Biochemist: The target is 6-carboxy-5,6,7,8-tetrahydropterin synthase from Rhizobiaceae: MIAHSLPDPFFGPAQGMHGATFTVDVQFVADRLTDKNVVVDIGKAMEALSATLKPLNYQNLDEIPAFKGQITTTEFLARHIFDELAETARSGGLGEGSENIKQIRVYLHESHFARAGYNGTL

The starting minibinder is: VVRVVVARVGDGTLVVVELRDVRVDDDDDGRWVTYDYVLYLFERDDDDDDDRRLRATPFNVRIRINKKTGVAILTLRVDMDDDVVVVVR

Predicted starting complex, target first:
């Protein structure tokens, strides 16, 4: 659940402050399982996604300093979530198996709009 | 349906696991085994001094493993408005 505005005539009524909520879908693609037959530590993966979403959830995105000068579209948010998770994966933050992650796919679904996503190789 | 409880101590994180479904699909890419779970992430609110209050977030989790290639995919799905505060004894 977030609040934001999309301040450009292109967006019509969405230029005004409004709320949105998303279903966040993240795929971590590994080229193999670890010796313990897991993709990664699921707990650490859930923590990483939670930590990425926590600064956004129940916030006015227009007031987030890191997003200053940005139009916070669904596509922008998908890229932001990807960038945070990719850094976590590359730094070993997903625990055992973090080094095996070769792709991350992020999709955001709005309940009354279409979806957007960002996919990147690591 | 098999219920499995996994507790993780440290950092204040607790995960409770419920296995929903296991299925096997054969396709052009070989055999995929798919596991579907609901996992709950329990976290302390950093702004709250009450250590008995946790925020519980349900994740729909899917693991797909390709038996031919060894490729494995962990999918996490979460609704941003689907968390609750619970009191832990």
């Amino acid at each position: 659940m977030i609040a934001h505005s999309l301040p450009d005539p292109f967006f019509g009524p969405a230029q005004g402050m409004h709320g949105a909520t998303f279903t966040v879908d993240v795929q971590f693609v590994a080229d193999r399982l670890t010796d313990k037959n897991v993709v990664v530590d699921i707990g650490k993966a859930m923590e990483a996604l939670s930590a990425t979403l926590k600064p956004l959830n129940y916030q006015n995105l227009d007031e987030i300093p890191a997003f200053k000068g940005q139009i916070t579209t669904t596509e922008f948010l998908a890229r932001h979530i990807f960038d945070e998770l990719a850094e976590t994966a590359r730094s070993g933050g997903l625990g055992e198996g973090s080094e095996n992650i070769k792709q991350i796919r992020v999709y955001l679904h709005e309940s009354h709009f279409a979806r957007a996503g960002y996919n990147g190789t690591l | 349906v098999v219920r499995v409880v996994v507790a993780r101590v440290g950092d204040g994180t607790l995960v409770v696991v419920e296995l929903r479904d296991v299925r096997v699909d054969d396709d052009d890419d070989g055999r995929w085994v798919t596991y579907d779970y609901v996992l709950y992430l329990f976290e302390r609110d950093d702004d709250d001094d009450d250590d008995r209050r946790l925020r519980a977030t349900p994740f729909n989790v899917r693991i797909r493993i390709n038996k031919k290639t060894g490729v494995a995919i962990l999918t996490l799905r979460v609704d941003m408005d689907d968390d609750v505060v619970v009191v832990v004894r």

Structural biologist: Every structure and binding outcome here is predicted, not measured.

Biochemist: Is the binder mutant I65V+V71L+D79E predicted to be stronger, weaker or unchanged?

Structural biologist: About unchanged, so the starting design remains the parent. The smaller V65 still rests on target L33, L71 only grazes the target as valine did, and E79 keeps the hydrogen bond to target T23 while adding packing there.

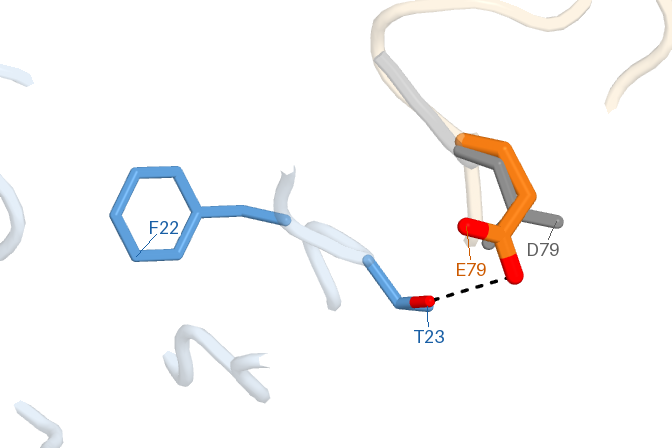
D79E near target F22 and T23, with the old side chain gray, the new one orange and target residues blue. The close-ups each come from a single predicted structure, whose polar contacts are dashed; the text follows the consensus of the predictions, so the two can differ.

Biochemist: Does R8K+E43T+F59Y weaken or strengthen the predicted grip?

Structural biologist: Neither, and the parent stays. The shorter T43 loses the hydrogen bond to target S50, while Y59 reaches target L49 as well as M46, and binder V9 meets target E47. These may offset each other. Binder position 8 has no stable contact either way.

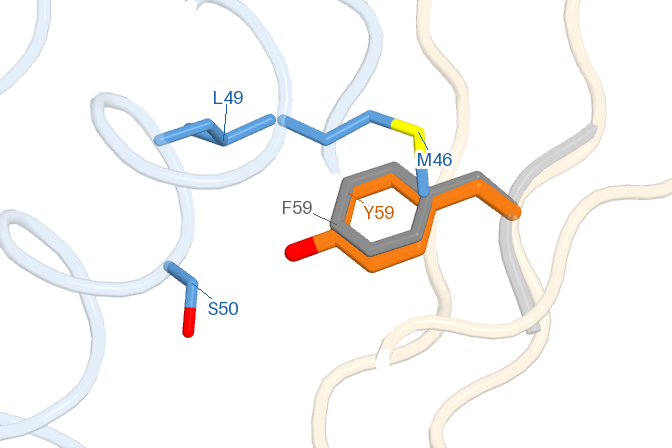
F59Y with target M46, L49 and S50.

Biochemist: Does V9L+L39A+V71L sacrifice predicted binding strength?

Structural biologist: No, it improves, and this becomes the parent. The longer leucines make contacts the valines did not hold: L9 with target G43 in a helix, and L71 with target V29. A39 still touches target M46 despite shrinking. Added reach may help, but no change is isolated.

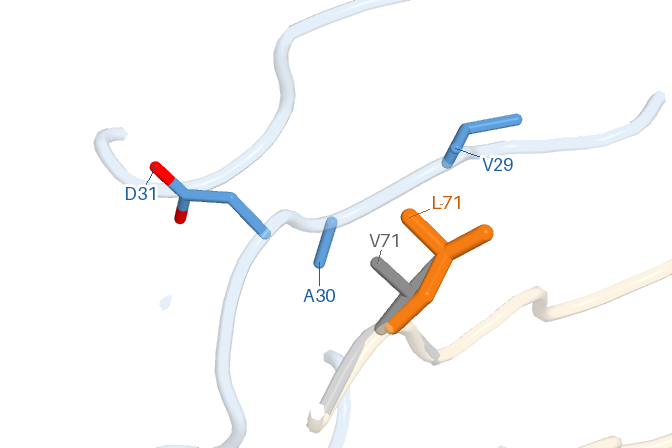
V71L beside target V29, A30 and D31.

Biochemist: Does L41V+M80Y+D81F compromise modelled binding relative to the parent?

Structural biologist: Yes, severely. Binder M80 normally nestles among target F22, V24, L53 and N57. Now F81 takes that pocket and Y80 lies against target T21, suggesting a rearranged loop. V41 still meets target M46, but hydrogen bonds to target S50 and Y58 disappear.

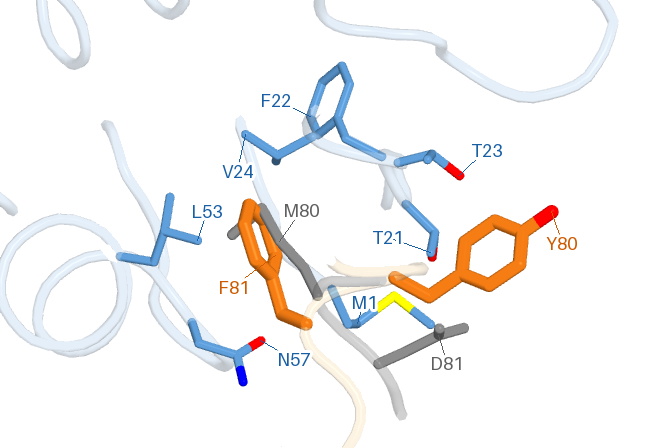
M80Y+D81F around target T21, F22, V24, L53 and N57.

Biochemist: Could I65F+L74I+V78T boost predicted affinity?

Structural biologist: No, it likely falls sharply. I74 keeps its backbone bond to target F28, but its side chain leaves that ring and meets target I42. F65 still touches target L33, while binder A72 no longer does. T78 keeps its backbone bond to target V24. With this pairing intact, side-chain fit may be the problem.

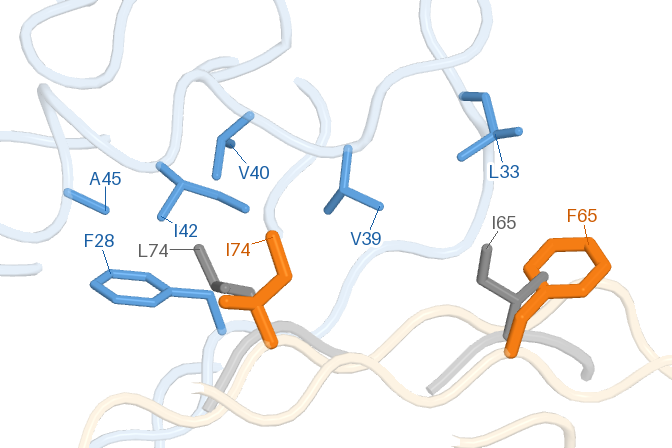
L74I+I65F near target F28, L33, V39 and I42.

Biochemist: Could A39V+L71V+L76F weaken the modelled interaction?

Structural biologist: Yes, greatly. Binder L76 sits among target F28, A45, M46 and L49. F76 keeps these and adds target I42, but its ring may crowd the site. V39 stays on target M46, V71 loosens from target V29, and hydrogen bonds to target S50 and Y58 are lost.

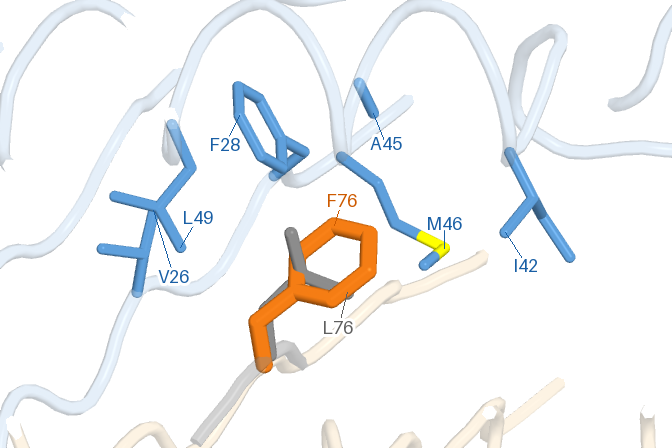
L76F among target F28, I42, A45, M46 and L49.

Biochemist: Where do the predictions put V5R+I65V+D79E: stronger, weaker or unchanged?

Structural biologist: Stronger, making it the new parent. V65 and E79 preserve contacts with target L33 and T23, binder L41 regains target E47, and position 5 has no lasting contact before or after. I65V and D79E appeared earlier in a neutral mutant, so V5R or the different parent may matter; the contacts don't settle it.

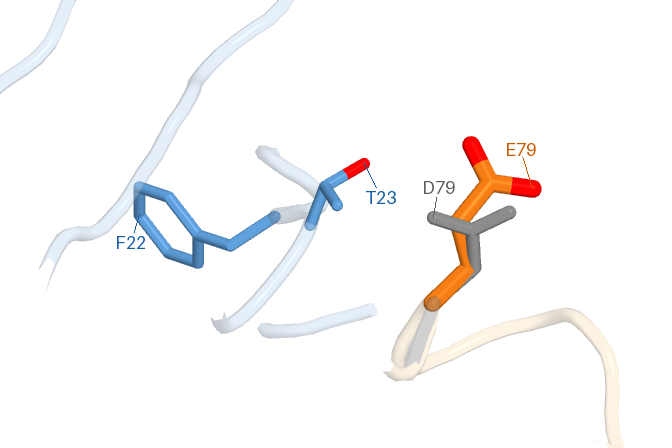
D79E beside target F22 and T23.

Biochemist: Does E43L+L71F+D83N tighten or loosen the predicted grip?

Structural biologist: It loosens it. Leucine cannot replace binder E43's hydrogen bond to target S50 or its salt bridge to target K54, and N83 loses the hydrogen bond to target Y58. Binder T13 and L41 also release target E47. F71 adds packing on target D31, apparently too little to compensate.

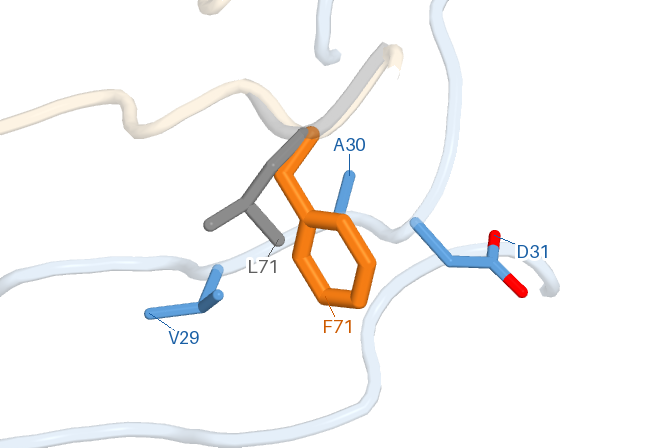
L71F with target V29, A30 and D31.

Biochemist: Does R44D+F59L+M80Y sacrifice modelled strength?

Structural biologist: Yes, a great deal. Y80 still touches target V24, L53 and N57, but loses methionine's backbone bonds to target F22 and N57. A rigid ring may suit this pocket less than a flexible chain. L59 stays on target M46, and binder position 44 remains outside the interface.

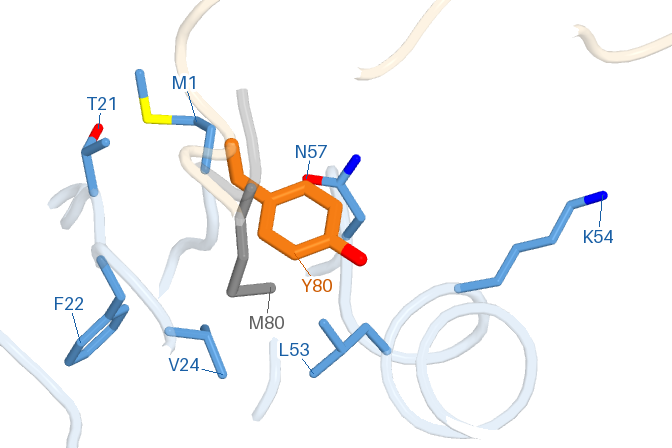
M80Y among target F22, V24, L53 and N57.

Biochemist: Does Y40V+A72V+L76E compromise predicted binding?

Structural biologist: Yes, drastically, and the binder can no longer be placed reliably. In the parent, Y40 only brushes target M46, A72 pairs with target A30, and L76 fills a hydrophobic site. Burying glutamate's charge there is a plausible cause, though the valines may contribute.

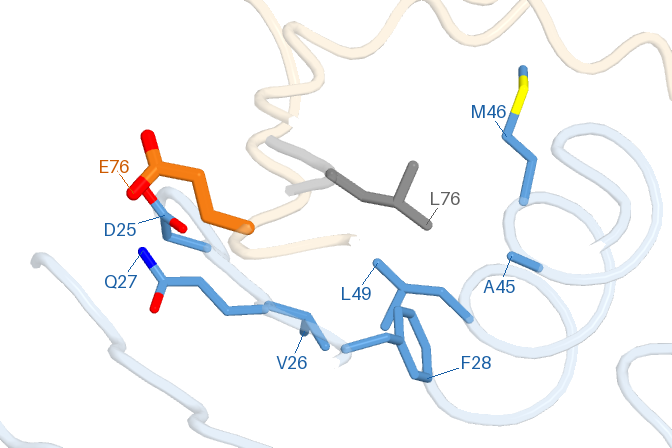
L76E overlaid on the parent's pose, near target F28, A45, M46 and L49.

Biochemist: Could A7Q+L14F+K68R boost modelled affinity?

Structural biologist: Yes, it likely does, and this becomes the parent. Q7 hydrogen-bonds to target D41, which alanine's side chain cannot do. Binder L71 trades packing on target V29 for a backbone bond to target D31. Target E47 loses its bond to binder T13, but also its like-charged neighbour, binder D11. Binder positions 14 and 68 make no stable contact, although indirect effects are possible.

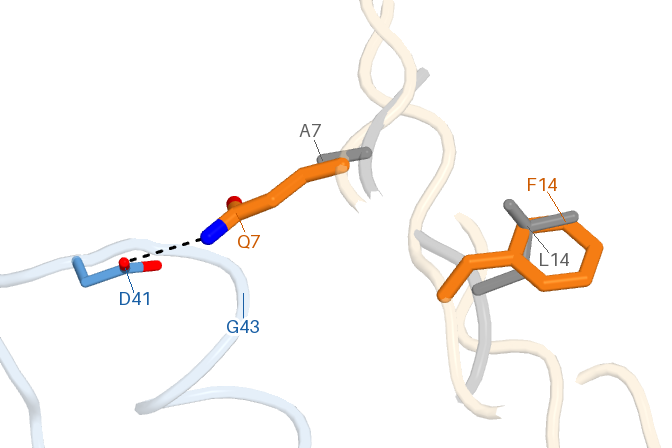
A7Q+L14F with target D41 and G43.

Biochemist: Could Q7A+Y40L+M80L weaken the predicted interaction?

Structural biologist: Yes, greatly. A7 gives up the bond to target D41, and L80 keeps its backbone bonds but misses target V24. Binder E43's salt bridge also goes, while L40 skims target M46 as tyrosine did. New packing elsewhere apparently cannot cover these losses.

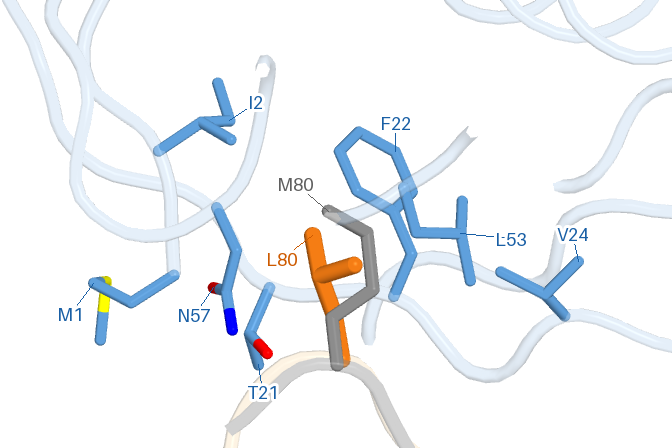
M80L near target F22, V24, L53 and N57.

Biochemist: Does V6I+F42Y+F59M come out stronger, weaker or unchanged?

Structural biologist: Weaker in the predictions. M59 keeps target M46 and adds target L49, while binder positions 6 and 42 stay outside the interface. Binder I63 loses target I42 and binder L71 regains target V29, so the contacts offer no clear explanation.

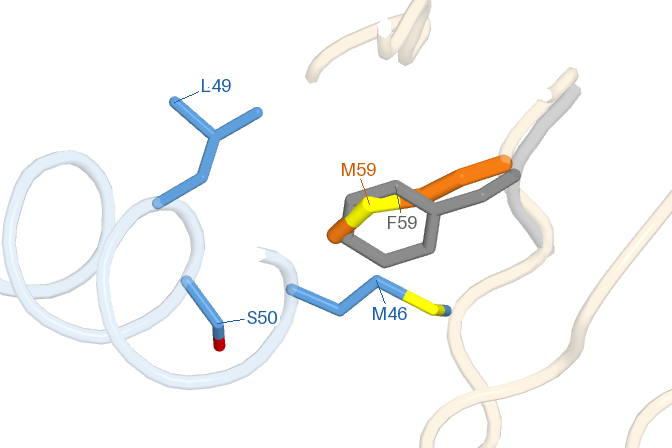
F59M beside target M46, L49 and S50.

Biochemist: Does L74T+T75V+L76K weaken or strengthen the modelled grip?

Structural biologist: It weakens it severely, leaving no dependable bound arrangement. The parent's L74 and L76 both press against target F28, with binder T75 on target Q27. Replacing those leucines with polar threonine and charged lysine probably spoils the hydrophobic centre of the interface.

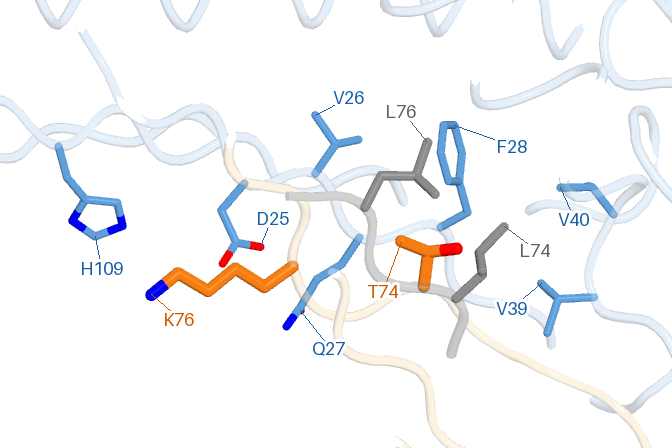
L76K+L74T overlaid on the parent's pose, near target V26, Q27, F28 and V39.

Biochemist: Does A39V+V65I+L71V sacrifice predicted strength?

Structural biologist: Yes. V39 and I65 keep target M46 and L33 respectively, but V71 loses the backbone bond to target D31, and packing elsewhere on target G43 and L49 thins. Both mutants containing A39V+L71V fare worse, which casts suspicion on the pair without separating them.

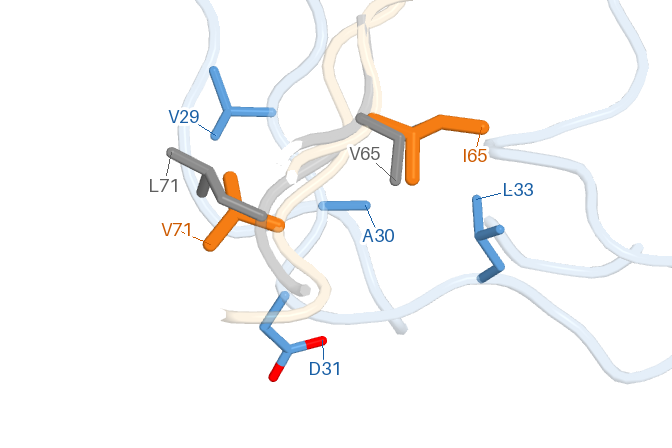
L71V+V65I with target V29, A30, D31 and L33.

Biochemist: Does L41S+F59M+D83V compromise modelled binding?

Structural biologist: Yes, heavily. Small, polar S41 gives up leucine's packing on target M46 and E47, and V83 cannot make aspartate's hydrogen bond to target Y58. Bonds to target S50 and D31 also vanish. M59 again adds target L49, but the losses seem to dominate.

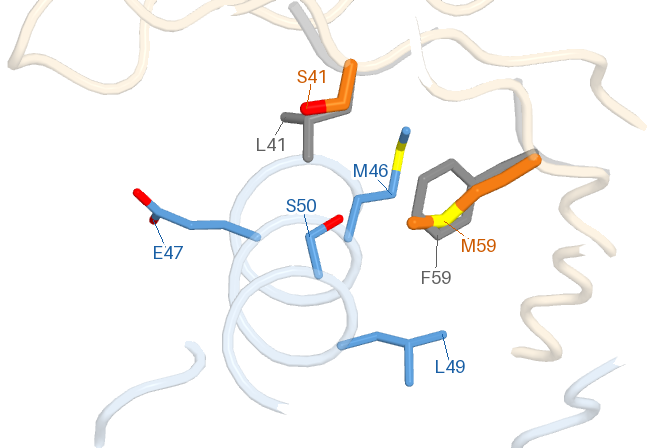
F59M+L41S near target M46, E47, L49 and S50.

Biochemist: Could I63E+L71M+D81E boost predicted affinity?

Structural biologist: No, it likely reduces it. E63 exchanges packing on target I42 for a hydrogen bond to the backbone of target V39, perhaps a poor trade on a hydrophobic patch. M71 touches target V29 but loses the bond to target D31, and E81 keeps target T21 but leaves target Y58.

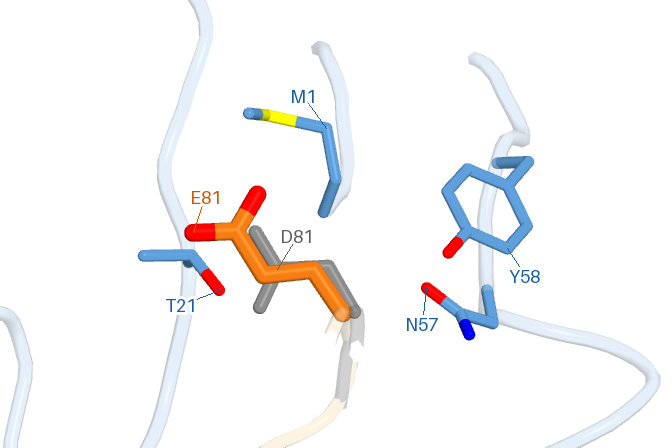
D81E with target T21, N57 and Y58.

Biochemist: Could L9Q+E43K+V78M weaken the modelled interaction?

Structural biologist: Yes, greatly. Q9 loses leucine's packing along target G43, K44 and E47. K43 loses the links to target S50 and K54, and its reversed charge may repel that lysine. M78 extends to target L53 while keeping valine's contacts, without rescuing the mutant.

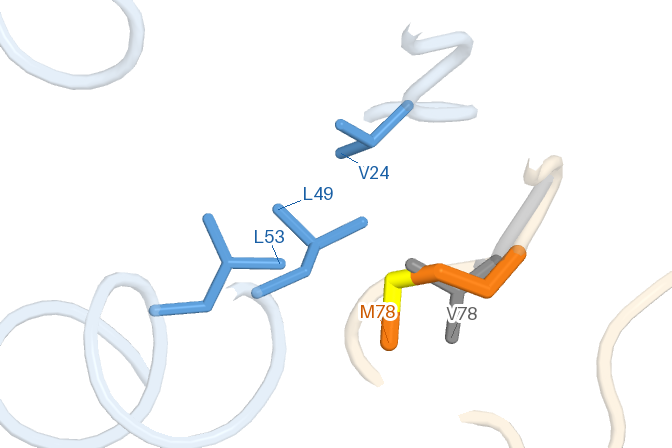
V78M among target V24, L49 and L53.

Biochemist: Is L9V+N60T+K67P predicted to be stronger, weaker or unchanged?

Structural biologist: Weaker. V9 keeps leucine's partners and even adds a backbone hydrogen bond to target K44, while binder positions 60 and 67 make no stable contact. Binder L71 loses its bond to target D31, possibly because proline alters the nearby loop, but the cause is unclear.

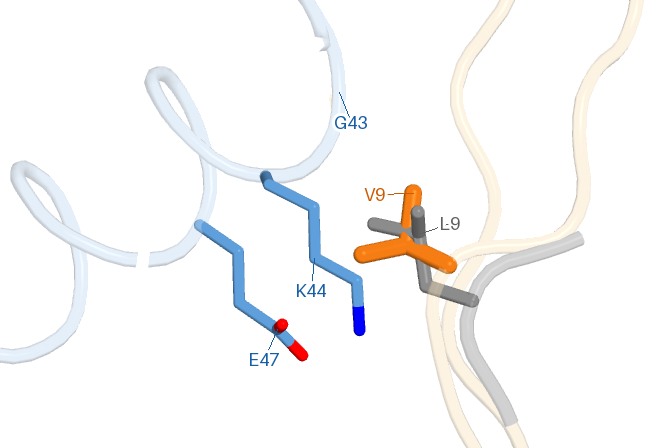
L9V beside target G43, K44 and E47.

Biochemist: Which design is best overall?

Structural biologist: The one carrying V5R+A7Q+V9L+L14F+L39A+I65V+K68R+V71L+D79E. It has a confidently modelled interface and is predicted to bind far better than the start: VVRVRVQRLGDGTFVVVELRDVRVDDDDDGRWVTYDYVAYLFERDDDDDDDRRLRATPFNVRIRVNKRTGLAILTLRVEMDDDVVVVVR

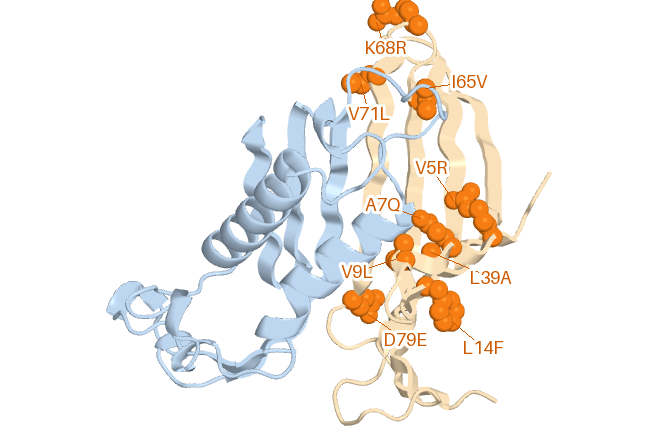
The whole final complex, with the target pale blue, the binder pale orange and side chains that differ from the start as orange spheres.

Biochemist: What does this target want from a binder?

Structural biologist: The predictions favor a binder strand and adjoining loop, positions 71 to 80, pairing backbone to backbone along target F22 to D31. Hydrophobic side chains anchor it: L74 and L76 around target F28, and flexible M80 between target F22, V24 and L53. Binder R77 adds a salt bridge to target D25.

Over the target's helix, they favor nonpolar binder residues L9, A39, L41, F59 and I63. Around the rim, they favor polar partners: binder Q7 for target D41, binder E43 for target S50 and K54, and binder D83 for target Y58.

They disfavor charge at binder positions 63 and 76, rings at 76 and 80, polar replacements at 9, 41 and 74, and a positive charge at 43. Even conservative L74I and M80L appear only in much poorer mutants. Since the changes come in groups, each single-position preference remains an inference.